# A minibinder on the helix and loops of a type-4 uracil-DNA glycosylase

A tryptophan on one helix of type-4 uracil-DNA glycosylase, an enzyme that removes uracil from DNA, was the landmark of this site. Beside it lay a short stretch of β-strand and a proline-bearing loop edged with charged residues. The binder was a helical miniprotein of 77 residues. All structures and binding effects described here came from computation, and none should be taken as an experimental result.

Target sequence: MNAAKPKVSIMMIGEQPGDREDKEGRPFVGPAGQLLDQCLEEAGIDRRDVYVTNTVKHFKWEPRGKLRIHKKPNMKEIHACRPWLEAELETVKPTLIVCLGAVASHSLLGSNLKITKVHGKVQQVEGLPPIIATLHPSAILRAHTDEDRHRQRHTLIDDLSRAAKFLSQ

Starting binder: METPEQRLIRIQLDDLARLEPKERAGLRRQIRYIVRNFIYTGNAPMLREFKRAARDNEDIREVVREVRPAIDAVLAR

Modelled complex:
């Protein structure tokens, strides 16, 4: 009995794996992944319909004592990883792309995009599925106040709910 | 003709080949991250390609070994 090819509705594209995700080679094991998982559930999105990847496939870091400190990827690294991302898109064939954060959004939508202005709105790019940009979960975790974190968490849930509504049409 | 599944494997193998063997552990972990996504989503064609590649490539074999039961569970469905 041959297994059926899955139907993946959403491909989520982040910046790069987090430290724990990189060390374990597992999605959703770090705090940002756990937050994303909660937001997907609250938006009514089944995790099995979601393929999660990153613009850059490796965790960029520098040592600080015993810790690995996150470093933001540069444009050369983003460009070098683009063939991998394109092959994932061709293999997964999602109905919708969700860009998590500025790095993923600029990679697919252009460097002039302002996430605060366009998040949650469906963007059309020739040759790609529809795209919704939203906040990266790690930025939510780094919010300076509890009030900002709660507001940004609701923003992510609302944007994911819009994605779910788009897929149901 | 190269399928999308074969192309993804080829890109991964090309990236591995650019690294010295002692430098590949990080990339192997990222490939396993990708395999786990295909396990979570139940993508049997892609998982079959990973198993096929593992027959001929030591790095992919290492990746598959850690998640083999989960791959086989998807393929048995």
């Amino acid at each position: 009995m041959n297994a059926a090819k899955p139907k993946v509705s959403i491909m989520m594209i982040g910046e790069q794996p987090g430290d724990r995700e990189d060390k374990e080679g597992r999605p959703f094991v770090g705090p940002a992944g756990q937050l994303l998982d909660q937001c997907l559930e609250e938006a009514g999105i089944d995790r099995r319909d979601v393929y999660v990847t990153n613009t850059v496939k490796h965790f960029k870091w520098e040592p600080r004592g015993k810790l690995r400190i996150h470093k933001k990827p540069n444009m050369k690294e983003i460009h070098a990883c683009r063939p991998w991302l394109e092959a994932e898109l061709e293999t997964v064939k999602p109905t919708l792309i969700v860009c998590l954060g500025a790095v993923a959004s600029h990679s697919l939508l252009g460097s002039n995009l302002k996430i605060t202005k366009v998040h949650g709105k469906v963007q059309q790019v020739e040759g790609l599925p529809p795209i919704i940009a939203t906040l990266h979960p790690s930025a939510i975790l780094r919010a300076h106040t509890d009030e900002d974190r709660h507001r940004q968490r609701h923003t992510l849930i609302d944007d994911l709910s819009r994605a779910a509504k788009f897929l149901s049409q | 003709m190269e399928t999308p599944e074969q192309r993804l494997i080829r890109i991964q193998l090309d990236d591995l080949a650019r690294l010295e063997p002692k430098e590949r552990a990080g990339l192997r972990r990222q490939i396993r991250y990708i395999v786990r996504n295909f396990i979570y989503t139940g993508n049997a064609p892609m998982l079959r390609e990973f198993k096929r590649a593992a027959r001929d490539n030591e790095d992919i074999r290492e990746v598959v070994r850690e998640v083999r039961p989960a791959i086989d569970a998807v393929l048995a469905r």

At the outset, binder residues I11, Q12, L27, I31 and I34 gathered around that tryptophan, the target's W84. The binder's second helix also laid Y33 against target G25, R26 and P27, and N37 against the strand carrying target Y51 and V52. Each candidate was compared with its parent, the best design up to that point.

## Around the target's tryptophan and strand

I31A with R77A was predicted to impair binding. Binder I31 had rested against target W84, which alanine no longer reached, while position 77 had no lasting contact in either form. Binder D15 gained a hydrogen bond to W84, but binder P4 and Q30 lost theirs to target T91 and D22. Removing hydrophobic bulk beside the indole was a plausible cause, although the two mutations were not separated. The starting design remained the parent.

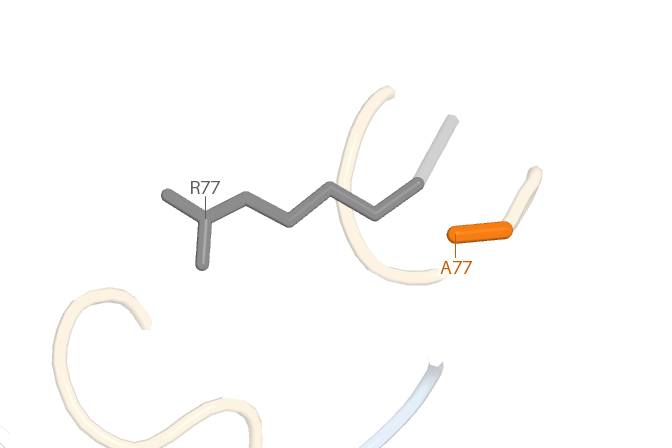
The binder's R77A, with no target residue near enough to draw; in the close-ups, old side chains are gray, new ones orange and target residues blue. The close-ups each come from a single predicted structure, whose polar contacts are dashed; a bond that most other predictions lack is treated as absent in the text.

A44P was predicted to be neutral. The alanine, in the binder's third helix, had made no steady contact, and proline only grazed target K5. Elsewhere, binder D15 engaged target W84, I31 left it, and binder R36 lost its hydrogen bonds to the backbone of target E24 and G25. These changes apparently mattered little or cancelled out, and the proline was not kept.

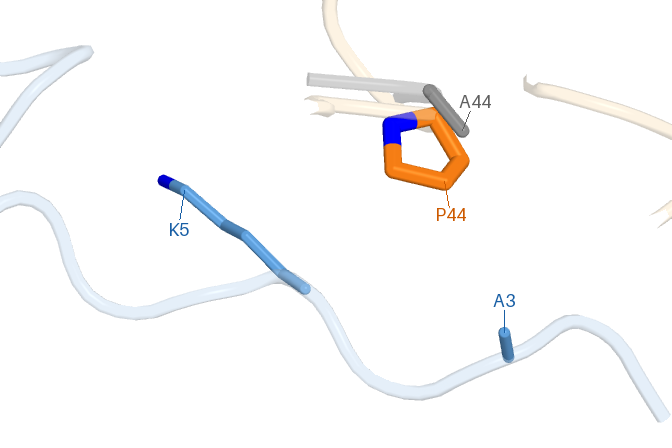
A44P in the binder, near target A3 and K5.

The combination of I34T and N37S was predicted to improve binding. Threonine exchanged the isoleucine's packing against target W84 for light contact with target Y51, W84 and E88. Serine kept the asparagine's hydrogen bond to the target V52 backbone and its contact with Y51. Binder L8 now reached W84 and binder T41 reached Y51, although R29 lost its salt bridge to target D22 and R36 its bonds to the loop backbone. Smaller side chains may have let the helix settle against the strand, but neither mutation could be credited alone. Both were carried forward.

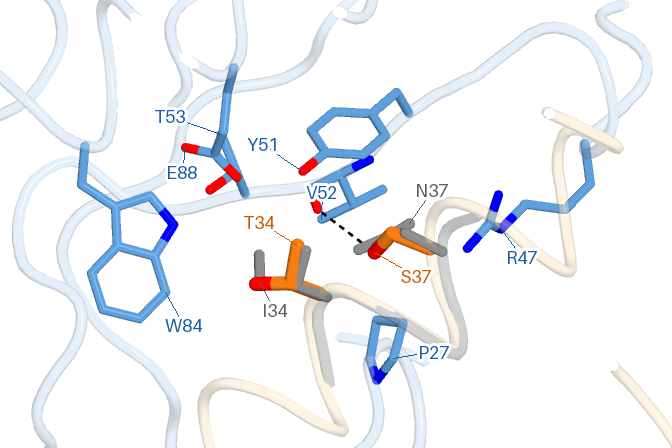
Binder I34T and N37S, with target residues including Y51, V52, W84 and E88.

## The turn after the binder's second helix and its neighbors

A candidate bearing M46L and R77F was expected to be a much weaker binder. M46, on the third helix, had lain against target T91, which the shorter, branched leucine merely brushed. Position 77 again stayed clear of the target. Binder Y33 also lost contact with target E21, and T41 with target Y51. Methionine's reach may have mattered, but these modest changes did not fully explain so large a penalty. The parent was retained.

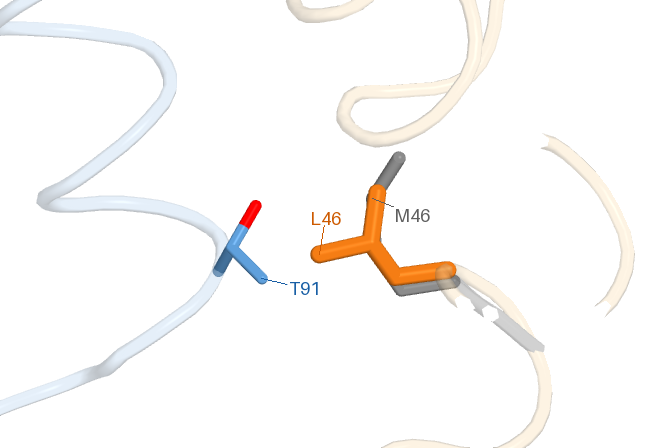
Binder M46L beside target T91, with the old binder laid onto the new pose.

G42A, in the turn after the second helix, was predicted to be beneficial. Glycine had made no steady contact, and alanine only skimmed target K5 and P6, while binder R36 recovered its hydrogen bonds to the backbone of target E24 and G25. Since the methyl group added so little interface, the gain may have come from restricting a flexible turn. This candidate became the parent.

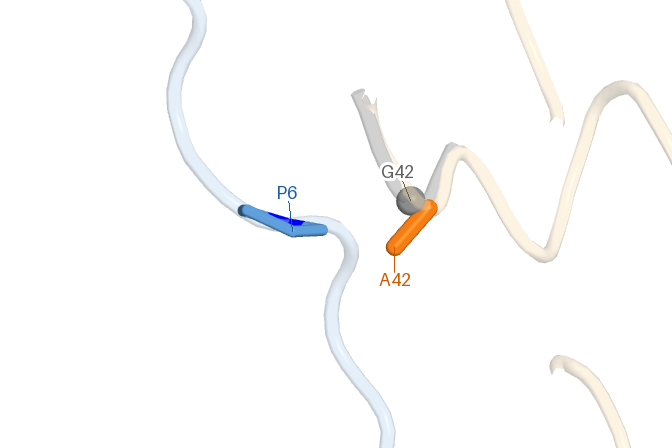
G42A in the binder, next to target P6.

Introducing R36W and N43R together was predicted to improve binding. Binder R36 had bonded to the loop backbone, but at the price of sitting near the like charge of target R26. Tryptophan gave up those bonds, removed that charge and lay against target R26 and P27, whose aliphatic surfaces suit an aromatic ring. In the turn, N43 had touched target K5, whereas arginine stretched along target V8 and V92 and hydrogen-bonded to the backbone of T91 and V92.

Binder R32 and Y40 also gained hydrogen bonds, to the target's E24 backbone and R26 respectively. Either mutation could have driven the improvement, and both passed into the new parent.

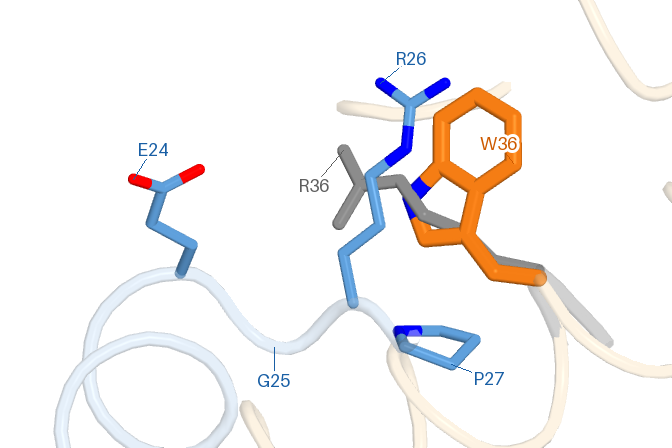
Binder R36W alongside target E24, G25, R26 and P27.

## Along the target's proline loop and the adjoining strand

R29K with Y33L was predicted to be deleterious. Binder R29 had formed a salt bridge with target D22 and a hydrogen bond to its backbone; lysine kept the charge but made only glancing contact. By this stage Y33 spanned target E21, G25, R26, P27 and V52 and hydrogen-bonded to N54. Leucine held the loop, including the backbone-to-backbone bond with G25, and touched target P17, but missed V52 and N54. Either loss could have been responsible, and the parent stood.

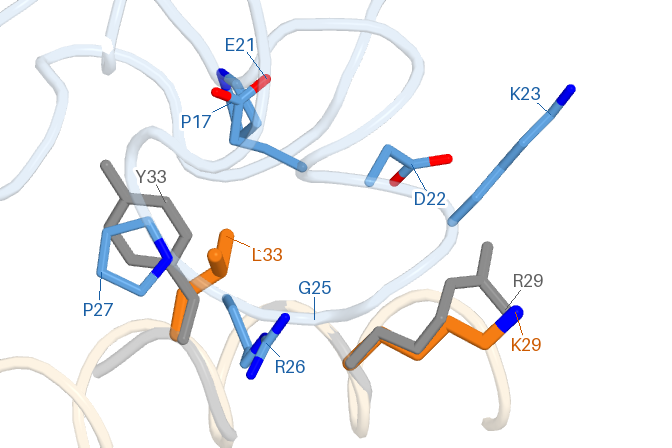
Binder Y33L and R29K, with target residues including P17, D22, G25 and P27.

For S37A, the predicted effect on binding was neutral. Alanine stayed against target Y51 but lost the serine's hydrogen bond to the V52 backbone, while binder Y40 added packing against target R26. The hydroxyl therefore seemed dispensable, and small size was perhaps the more useful property here. Serine remained in the parent.

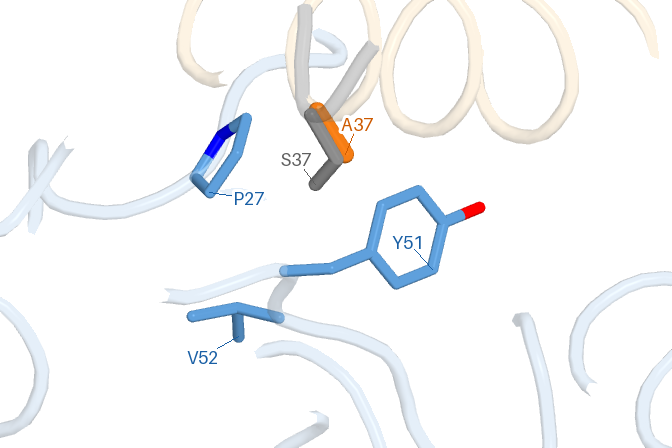
S37A in the binder, facing target P27, Y51 and V52.

Y33W and Y40R together were predicted to impair binding. Tryptophan contacted target P17, R26 and P27 and preserved the G25 backbone bond, but lost the tyrosine's contacts with E21, V52 and N54. Binder Y40 had covered target P27 and F28 and hydrogen-bonded to R26. Arginine kept F28 and formed a salt bridge with target D37, yet also came close to the positive charge of target R47. The new ion pair evidently did not make up for the accompanying changes, and neither mutation was kept.

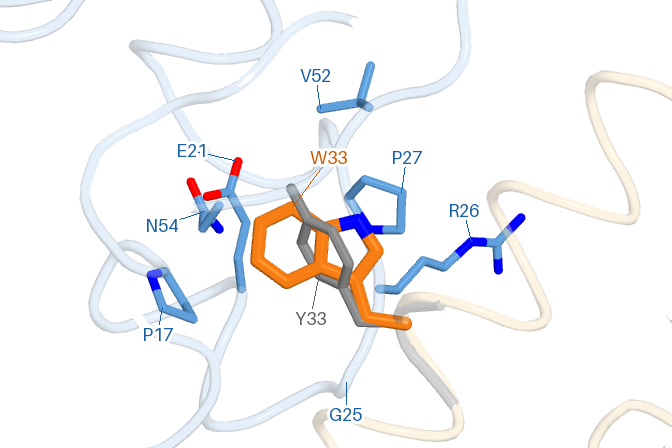
Binder Y33W among target residues including P17, G25, P27, V52 and N54.

With Y33E and S37M, the candidate was expected to be a far weaker binder. The pose shifted, and glutamate abandoned the loop for a salt bridge with target R47 and a hydrogen bond to the V52 backbone. That backbone had been the partner of binder S37, whose replacement now lay against target V8 and Y51. Binder Q30 lost its bond to target D22 as well. Losing the ring, crowding the strand with methionine, or both may have displaced the helix. The parent was unchanged.

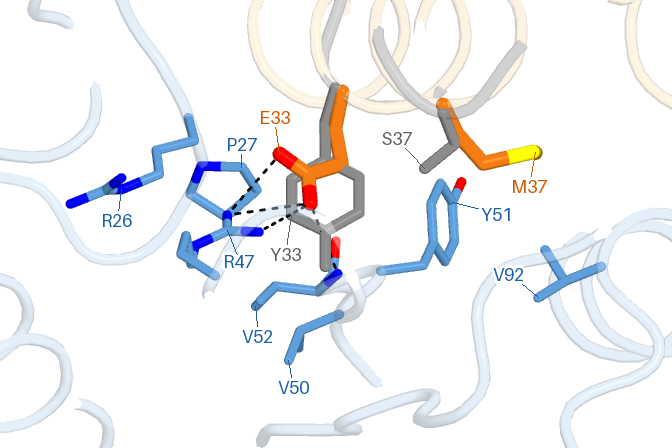
Binder Y33E and S37M near target P27, R47, Y51 and V52, with the old binder laid onto the new pose.

## The acidic edge of the target's loop

Q30E with R32L was predicted to be strongly deleterious. Binder Q30 had hydrogen-bonded to target D22 and rested against K57 and H58, and R32 had bonded to the target E24 backbone. The candidate could not be placed reliably on the target, so its contacts were unknown. Chemically, the pair removed hydrogen-bond donors and made the binder more negative opposite target E21, D22 and E24, which would be expected to repel it. It was discarded.

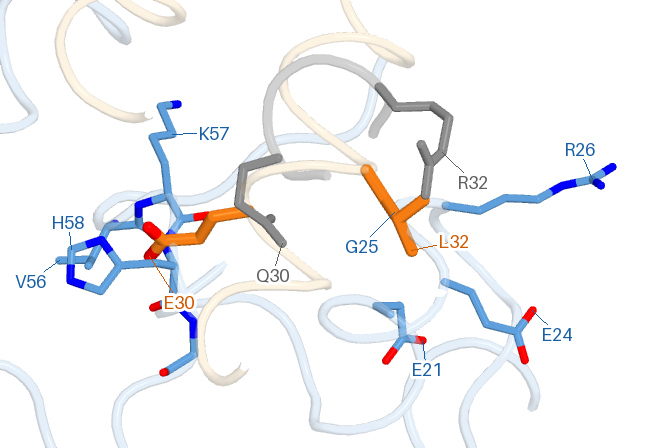
Binder Q30E and R32L near target E21, E24, K57 and H58, with the variant laid onto the earlier design's pose.

Pairing Q30M with Y33R was predicted to impair binding. Methionine, unable to donate a side-chain hydrogen bond, left target D22, K57 and H58 for W84. Arginine lay along the loop and kept the G25 backbone bond, but lacked the tyrosine's contacts with target E21, V52 and N54. The cost could not be divided between them, and the parent stayed.

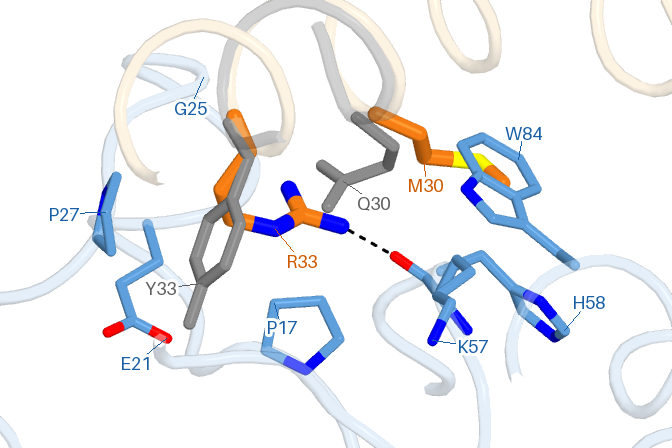
Binder Y33R and Q30M, with target residues including G25, P27, K57, H58 and W84.

Y33Q on its own was expected to give a weaker binder. Glutamine preserved the loop contacts and even added a hydrogen bond to the target E21 backbone, but did not engage V52 or N54. Binder R32 also lost its bond to target E24, and R43 its packing against V92. This single mutation suggested that holding the loop was not enough, and that tyrosine earned its place by bridging to the strand. Y33 was retained.

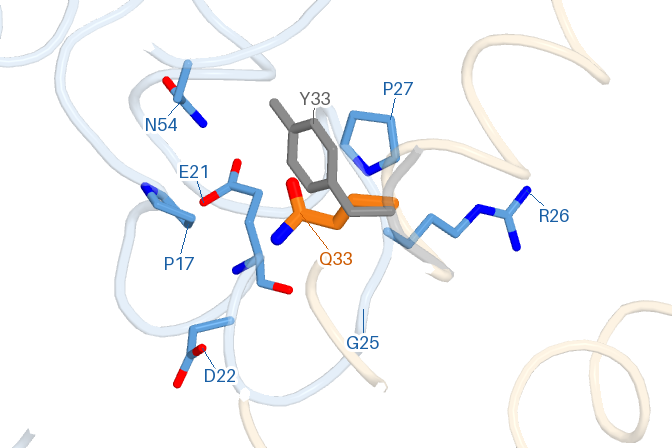
Y33Q in the binder, with target residues including E21, G25, P27 and N54.

Y33L with Y40W was predicted to be deleterious. Leucine again missed target V52 and N54, and this time the G25 backbone bond went too. Tryptophan at binder position 40 covered target P27, F28 and R47 but lacked the tyrosine's hydrogen bond to R26. The larger ring apparently could not compensate, though its own effect was unresolved. Neither mutation was adopted.

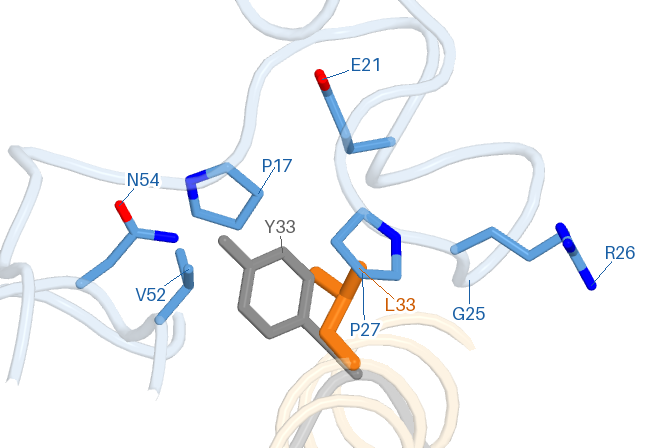
Binder Y33L amid target residues including G25, R26, P27, V52 and N54.

## The end of the target's helix

L8Y combined with R43M was predicted to impair binding. On the binder's first helix, tyrosine touched the same target residues as leucine, A87 and E88. Methionine lay against target V8, T91 and V92, but could not reproduce the arginine's hydrogen bonds to the T91 and V92 backbone, and binder F38 lost contact with V92. Carbonyls at a helix end are natural partners for arginine, so those bonds were the likelier loss, although L8Y may have contributed. The parent was kept.

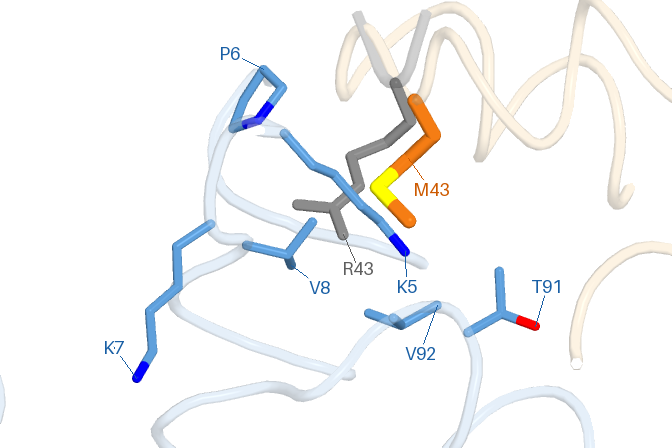
Binder R43M near target residues including V8, T91 and V92.

## What the target asks of a binder

The best design carried I34T, R36W, S37 from N37S, G42A and N43R. It had a confidently modelled interface and was expected to be a much stronger binder than the starting design.

Final binder: METPEQRLIRIQLDDLARLEPKERAGLRRQIRYTVWSFIYTARAPMLREFKRAARDNEDIREVVREVRPAIDAVLAR

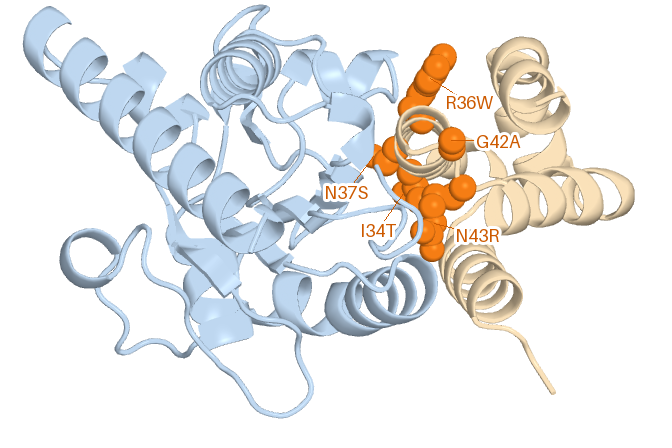
The whole final complex, with the target pale blue, the binder pale orange and the side chains that differ from the start as orange spheres.

The predictions favored a binder whose second helix tied the target's loop to its strand. Tyrosine at binder position 33 did this, and every candidate that replaced it fared worse, though only glutamine was tested alone. Serine or alanine suited position 37 against target Y51, and alanine was preferred to glycine at 42.

Evidence from paired mutations was less certain. It favored threonine at binder position 34, aromatic W36 and Y40 over target R26 and P27, and the hydrogen-bond donors R29, Q30 and R32 along the acidic edge. It also supported I31 beside target W84, and R43 and M46 by target T91. The changes to avoid, on these predictions, were added negative charge facing the acidic loop, bulk at position 37, and hydrophobic replacements for the donors at 30, 32 and 43.